The target was a cupin type-2 domain-containing protein from Halobacteria, possibly a single domain of it.

Target sequence: MFDRYADLDLDPDDDEVQTAELVVTDDVLVKAFALGPGAELSPHEHGDSTNVFHVLDGDVTVIQDGSEEVVSAPGVVLHERGVVHGARNETDETVSFTASLCPLP

Starting binder sequence: GEEEEERRRRRRKIIKAAIQFYHQFIYELAKAKKKGGGKKKPSKRSLTVRLRLDNEEFELSVTFYTSDSMLEILIELSAPYLEALKAIFRER

The predicted pose of the binder on its target:
Amino acid sequence: MFDRYADLDLDPDDDEVQTAELVVTDDVLVKAFALGPGAELSPHEHGDSTNVFHVLDGDVTVIQDGSEEVVSAPGVVLHERGVVHGARNETDETVSFTASLCPLP
Amino acid sequence: GEEEEERRRRRRKIIKAAIQFYHQFIYELAKAKKKGGGKKKPSKRSLTVRLRLDNEEFELSVTFYTSDSMLEILIELSAPYLEALKAIFRER
């Protein structure tokens, strides 16, 4: 399991989003995200799924149902079912978080 | 430069810690649910996740009902998990 992630290197350019899937099962998706300065994940929803962000490095602007909040690492954000959510990097450094999505449709 | 390389190294360390956490969490959760058997009534279980960061070992534990979603259980572990990650930064 760890072997396929041993050389994982997320190093986005400005405005770039890079991702890696850390856990993939029938019911669960965990993805790592690295956002370069200025990058954005457009707001969206996952219907019947809950999504948890673990903010790991940097200051992430978290978008929830049209509201925004800066969450500094280390942090946790819960996006309940039906919540429109996204993220933006308004800093000049790379930010990192994981998103854990369950259940999967 | 030198500062960019240090930030990249820190990011790799953080991602390795996250991989360790999530894989152990999934494994331990599956193991804890197996002890109760298949389609029984919700019952109370516990699980423990161990993280080794630098020279420290962190033990993260939670009790849960087998009917709880994985993310509900993950949320219960989030605070101690994130506190353990501070050991990587020392400056937070």

All structures and binding outcomes below were computed predictions, not measurements.

## Step 1: M70F

M70F, in the binder's second helix, was predicted to stabilize the complex and was carried into the parent sequence. Phenylalanine lay against target V28 and C102, as methionine had, and its broad, rigid ring may have covered this nonpolar patch better. Elsewhere, binder Y22 traded its contacts with target T98 for packing against V23, and binder H23 lost a hydrogen bond to the backbone of target L22.

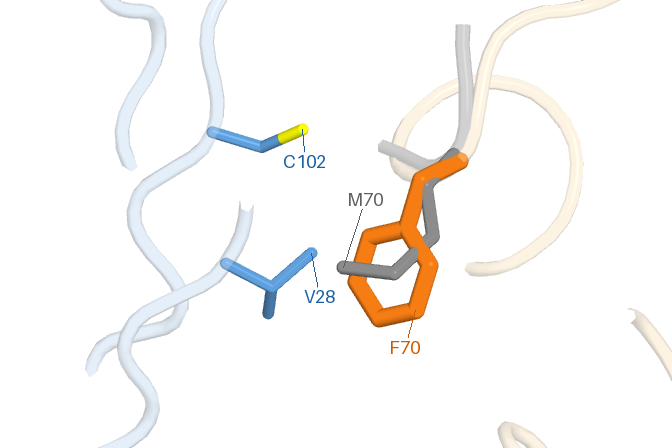
M70F beside target V28 and C102, with the old side chain gray, the new one orange and target residues blue. Here and below, any dashes link polar atoms that lie close in one sampled model; the description keeps to bonds found in a majority of the models.

## Step 2: I14M

I14M, in the first helix, ranked far worse than the parent sequence. Isoleucine had rested against target L56 and D57, whereas methionine made no lasting contact. A compact, branched side chain probably held this spot better than a flexible one.

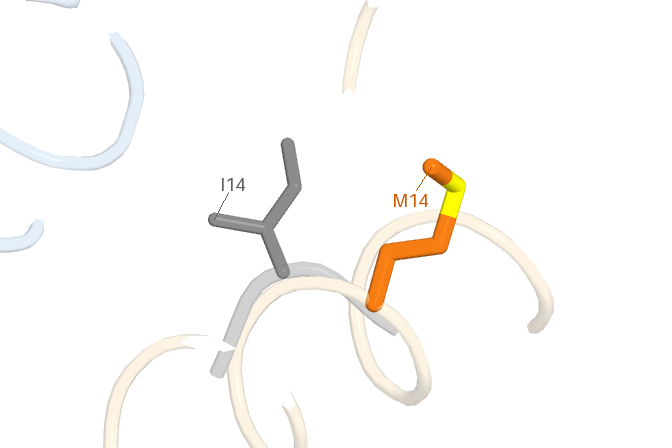
I14M with the old binder overlaid on the new pose and no target residue near enough to draw.

## Step 3: R92Y

With R92Y at its C-terminus, the binder was much less likely to bind, by the model. The arginine had no persistent target contact, yet the variant could not be placed reliably. The contacts did not explain this result.

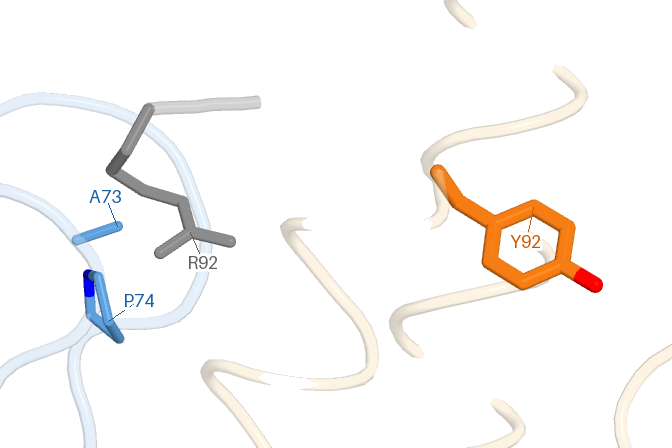
R92Y overlaid on the parent pose, near target A73 and P74.

## Step 4: R10E

R10E, in the first helix, was predicted to destabilize the complex severely. Arginine had formed a salt bridge with target D57, and the variant had no dependable binding pose. Glutamate likely brought repulsion toward D57 and the generally acidic target.

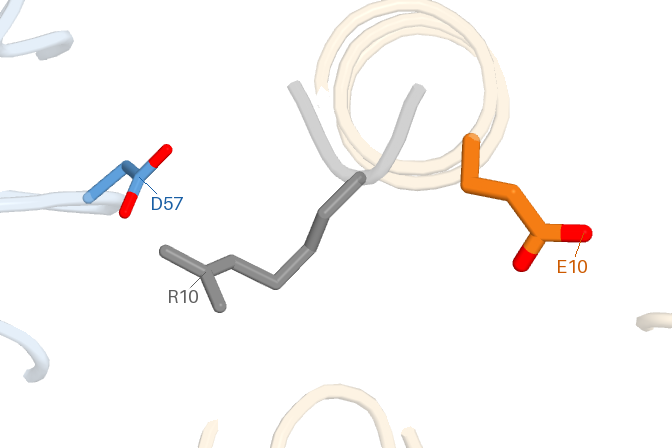
R10E overlaid on the parent pose, with target D57.

## Step 5: Y22F

Y22F removed a hydroxyl from the first helix and ranked far below the parent sequence. Tyrosine had packed against target V23 and V30 while hydrogen bonding to H54 and S100. Phenylalanine touched V30, H54 and T98 but could not make those bonds. The binder also shifted, rearranging the contacts of its nearby arginines, which suggested that the hydroxyl helped fix its position.

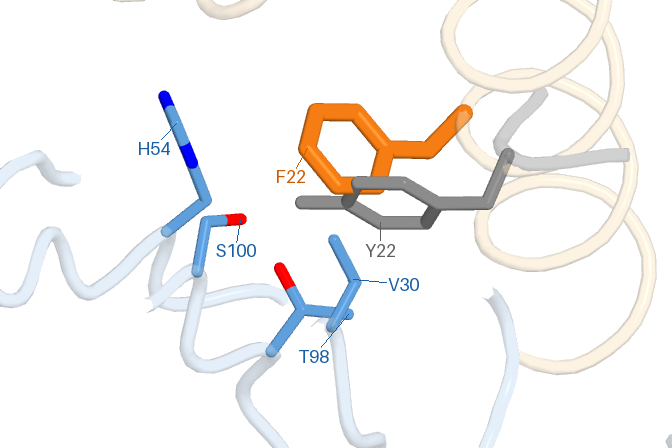
Y22F with the old binder overlaid on the new pose, among target V30, H54, T98 and S100.

## Step 6: I19L

I19L, in the first helix, made the binder more likely to bind, by the model, and joined M70F in the parent sequence. Leucine kept isoleucine's contacts with target Y5 and L22 and also reached L8. Branching farther from the backbone probably suited this hydrophobic cluster. The gain came despite the loss of the salt bridge from binder R10 to target D57, so that bridge appeared dispensable.

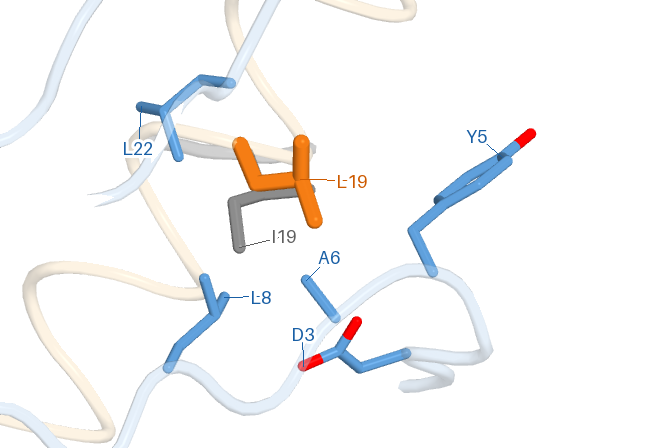
I19L among target residues including Y5, L8 and L22.

## Step 7: I15V

Shortening a first-helix side chain with I15V was predicted to destabilize the complex greatly. Isoleucine had nestled against target L8, L10 and A32, while valine sat against the more polar D57 and S96. Binder L19 also lost touch with target Y5. Valine was probably too short to hold the helix against the hydrophobic patch.

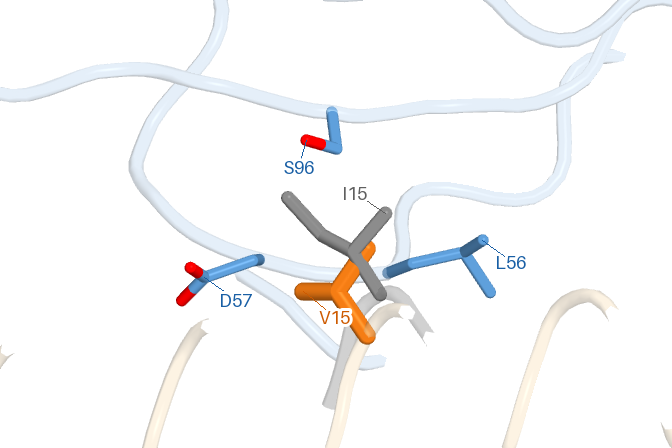
I15V with the old binder overlaid on the new pose, near target L56, D57 and S96.

## Step 8: L85I

L85I, in the second helix, ranked about level with the parent sequence and was not kept. Leucine had only grazed target L56, and isoleucine packed against it more fully. Binder R10 also regained its bridge to target D57. The added packing may have been too peripheral to matter.

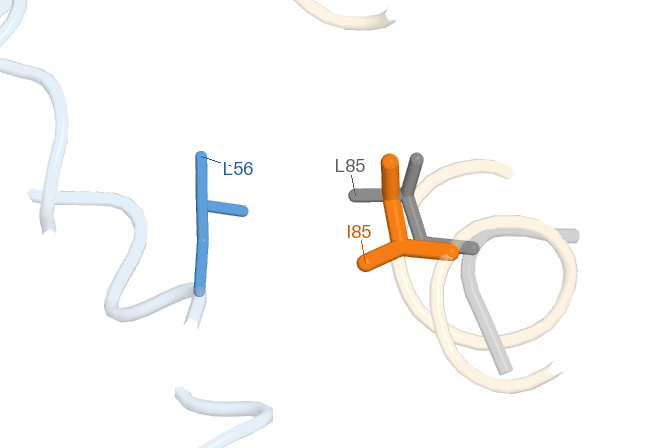
L85I beside target L56.

## Step 9: R11F

By the model, R11F in the first helix left the binder far less likely to bind. Arginine had formed a salt bridge with target D11, hydrogen bonded to the backbone of L10 and lain against T94. Phenylalanine offered only packing, against L10 and S96, which apparently could not replace the polar bonds. Binder R12 and I15 also lost packing against target D9 and L10, respectively.

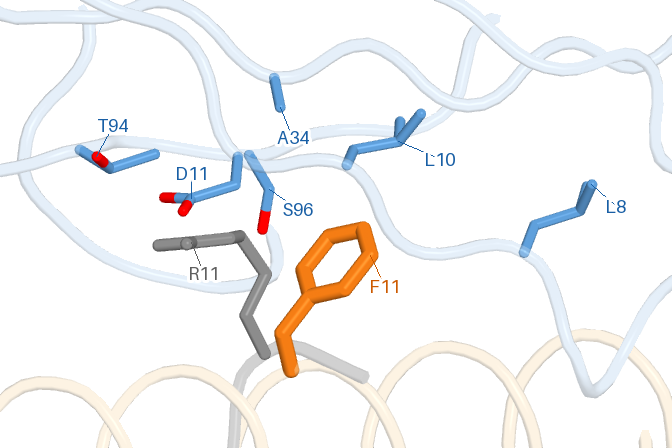
R11F near target residues including L10, D11, T94 and S96.

## Step 10: L71Q

L71Q, in the second helix, ranked much worse than the parent sequence. Leucine had covered target T50, V52, S100 and C102, and with glutamine the model found no reliable pose. Burying a polar amide against these strands probably cost hydration without supplying suitable hydrogen bonds in return.

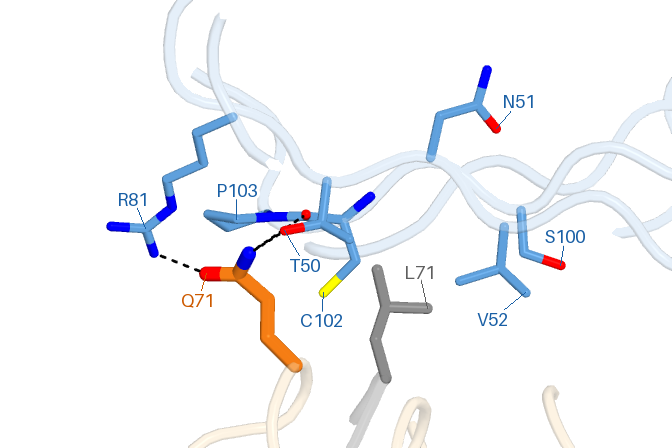
L71Q among target residues including T50, V52, S100 and C102.

## Step 11: F89Y

F89Y, late in the second helix, was predicted to leave the stability of the complex essentially unchanged and was not adopted. Phenylalanine had brushed target L56 and D57, and tyrosine added a hydrogen bond to the L56 backbone. The bridge from binder R10 to target D57 returned, while binder L82 lost contact with target H54. These changes may have offset one another.

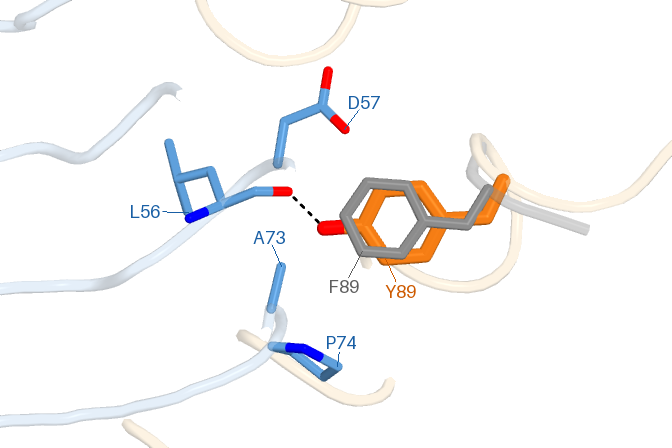
F89Y near target L56, D57, A73 and P74.

## Step 12: R12Y

A large destabilization was predicted for R12Y, in the first helix. Arginine had both leaned on target D9 and formed a salt bridge with it, whereas the tyrosine variant had no trustworthy pose. A neutral ring was presumably a poor partner for this acidic loop.

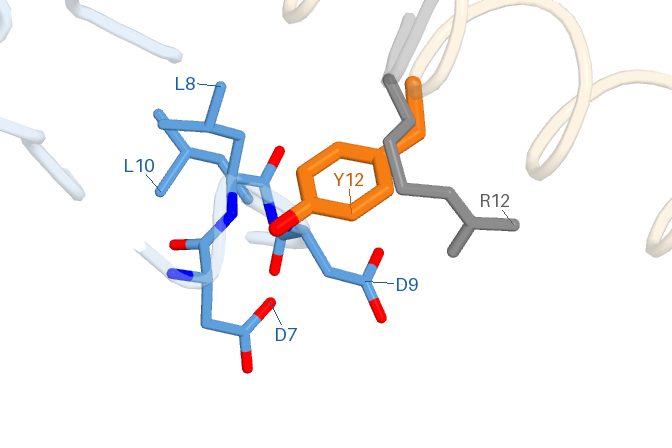
R12Y overlaid on the parent pose, beside target D7, L8, D9 and L10.

## Step 13: L74V

The second-helix mutation L74V made binding much less likely, by the model. Leucine had packed against target V52 and H54, and the variant's placement was uncertain. Valine has a shorter reach and is less favorable in helices, and either property could have contributed.

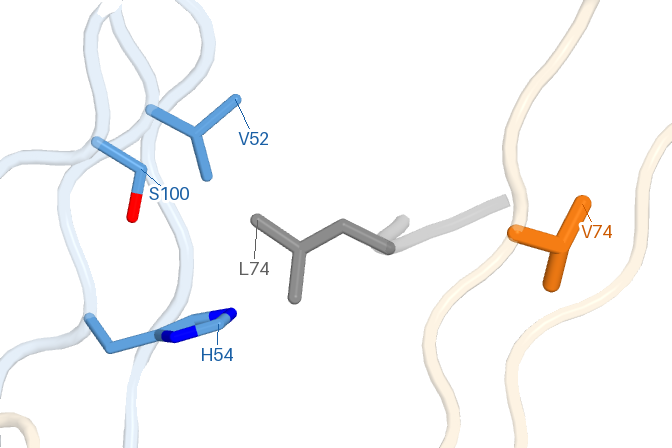
L74V overlaid on the parent pose, near target V52, H54 and S100.

## Step 14: Y22L

Y22L, in the first helix, ranked far worse than the parent sequence. Tyrosine had touched target V30 and hydrogen bonded to H54 and S100, while leucine yielded no convincing pose. Together with Y22F, this suggested that hydrophobic bulk was insufficient here without a hydroxyl reaching the polar partners.

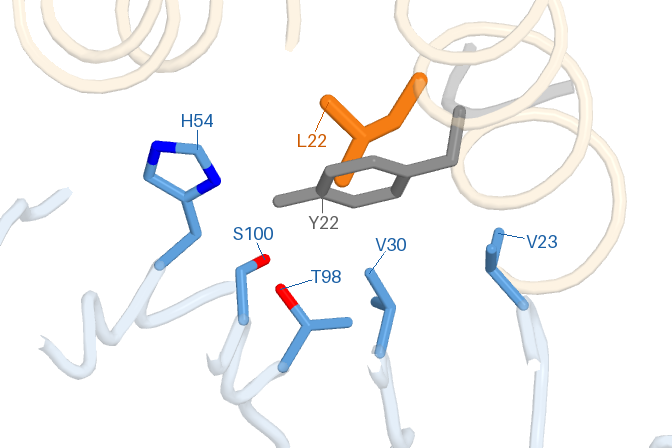
Y22L overlaid on the parent pose, among target V23, V30, H54, T98 and S100.

## Step 15: R11E

Reversing a first-helix charge with R11E was predicted to destabilize the complex sharply. Glutamate could reproduce neither arginine's salt bridge to target D11 nor its hydrogen bond to the L10 backbone, and no reliable pose emerged. Repulsion from D11 probably compounded those losses.

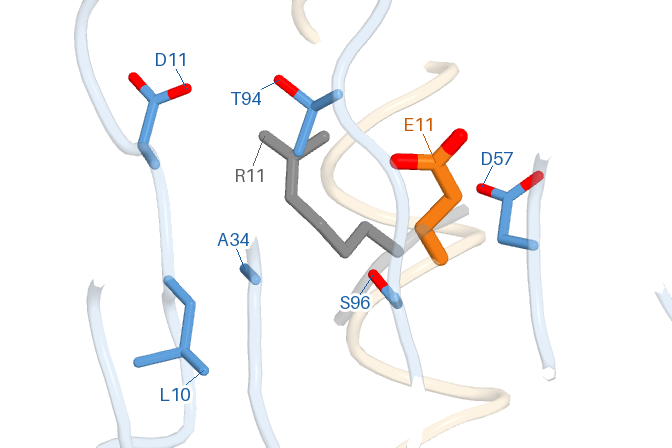
R11E overlaid on the parent pose, near target residues including L10, D11 and T94.

## Step 16: R11M

R11M, at the same position, also ranked far below the parent sequence. Methionine kept the packing against target T94 and added S96, but lost the polar bonds to L10 and D11. In the second helix, binder L71 lost contact with target S100, and binder S78 and L82 lost packing against target H54. Aromatic, acidic and flexible nonpolar replacements had all fared poorly, pointing to arginine's charge and hydrogen bonding as the important features.

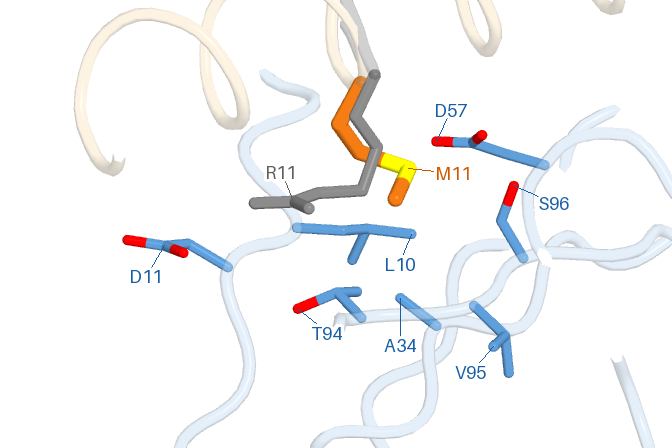
R11M near target residues including L10, D11, T94 and S96.

## Step 17: K16Q

With K16Q in the first helix, the binder was about as likely to bind as before, by the model, and the mutation was not kept. Lysine and glutamine each only skimmed target L8, and the bridge from binder R10 to target D57 reappeared. This positive charge had no direct acidic partner, which may explain why it was expendable.

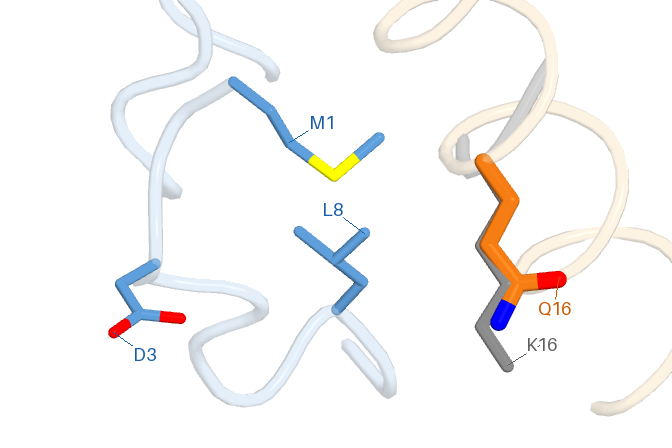
K16Q near target M1, D3 and L8.

## Step 18: K86L

K86L, in the second helix, ranked about the same as the parent sequence and was not carried forward. Leucine rested against target P74 just as lysine had. The contact probably relied on lysine's hydrocarbon stem, which leucine could mimic.

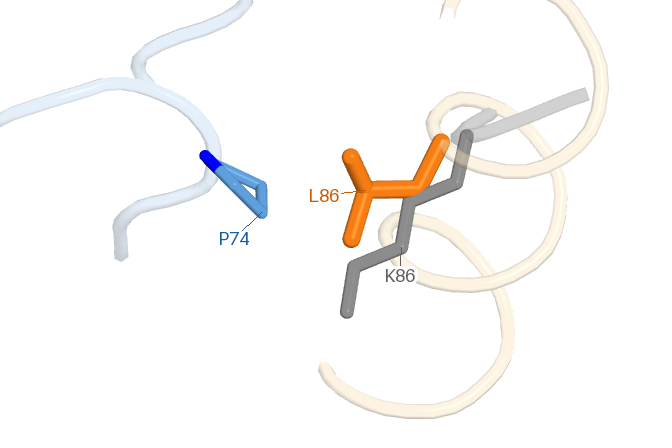
K86L beside target P74.

## The resulting design

The best design carried M70F and I19L. It ranked far better than the starting binder, and its interface was predicted with confidence.

Final binder sequence: GEEEEERRRRRRKIIKAALQFYHQFIYELAKAKKKGGGKKKPSKRSLTVRLRLDNEEFELSVTFYTSDSFLEILIELSAPYLEALKAIFRER

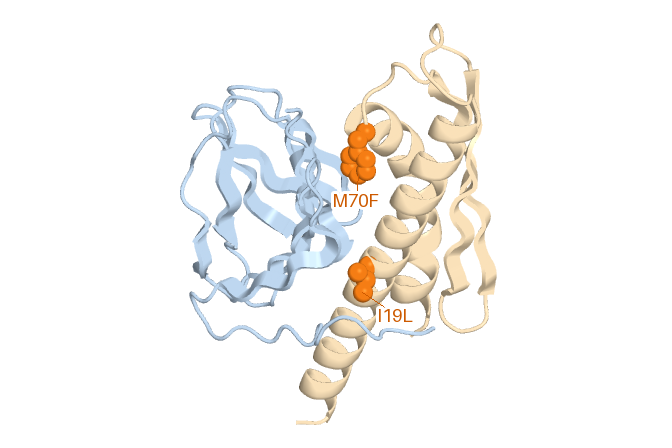
The whole final complex, with the target pale blue, the binder pale orange and the side chains that differ from the start shown as orange spheres.

## What the predictions favored

Along the first helix, the predictions favored arginine at binder positions 11 and 12, facing the target's acidic loop at D9 and D11. Beside these, they favored closely fitted aliphatic side chains: I14 against target L56 and D57, I15 against target L8, L10 and A32, and L19 against target Y5, L8 and L22. At binder position 22 they favored tyrosine, whose hydroxyl bonded to target H54 and S100.

Along the second helix, they favored hydrophobic cover for the target's strands: F70 over target V28 and C102, L71 over target T50, V52, S100 and C102, and L74 over target V52 and H54. Binder R7, R8, I26, I75, S78, Y81 and L82 also contributed contacts but were never varied. Positions 16, 85, 86 and 89 each tolerated the substitution tried, with no predicted gain even where a contact was added.

The predictions argued against acidic side chains at binder positions 10 and 11, neutral replacements for the arginines at 11 and 12, and losing the hydroxyl at 22. They also disfavored shortening 15 or 74, a flexible methionine at 14 and a polar amide at 71. Tyrosine at 92 was best avoided too, although the contacts gave no reason why.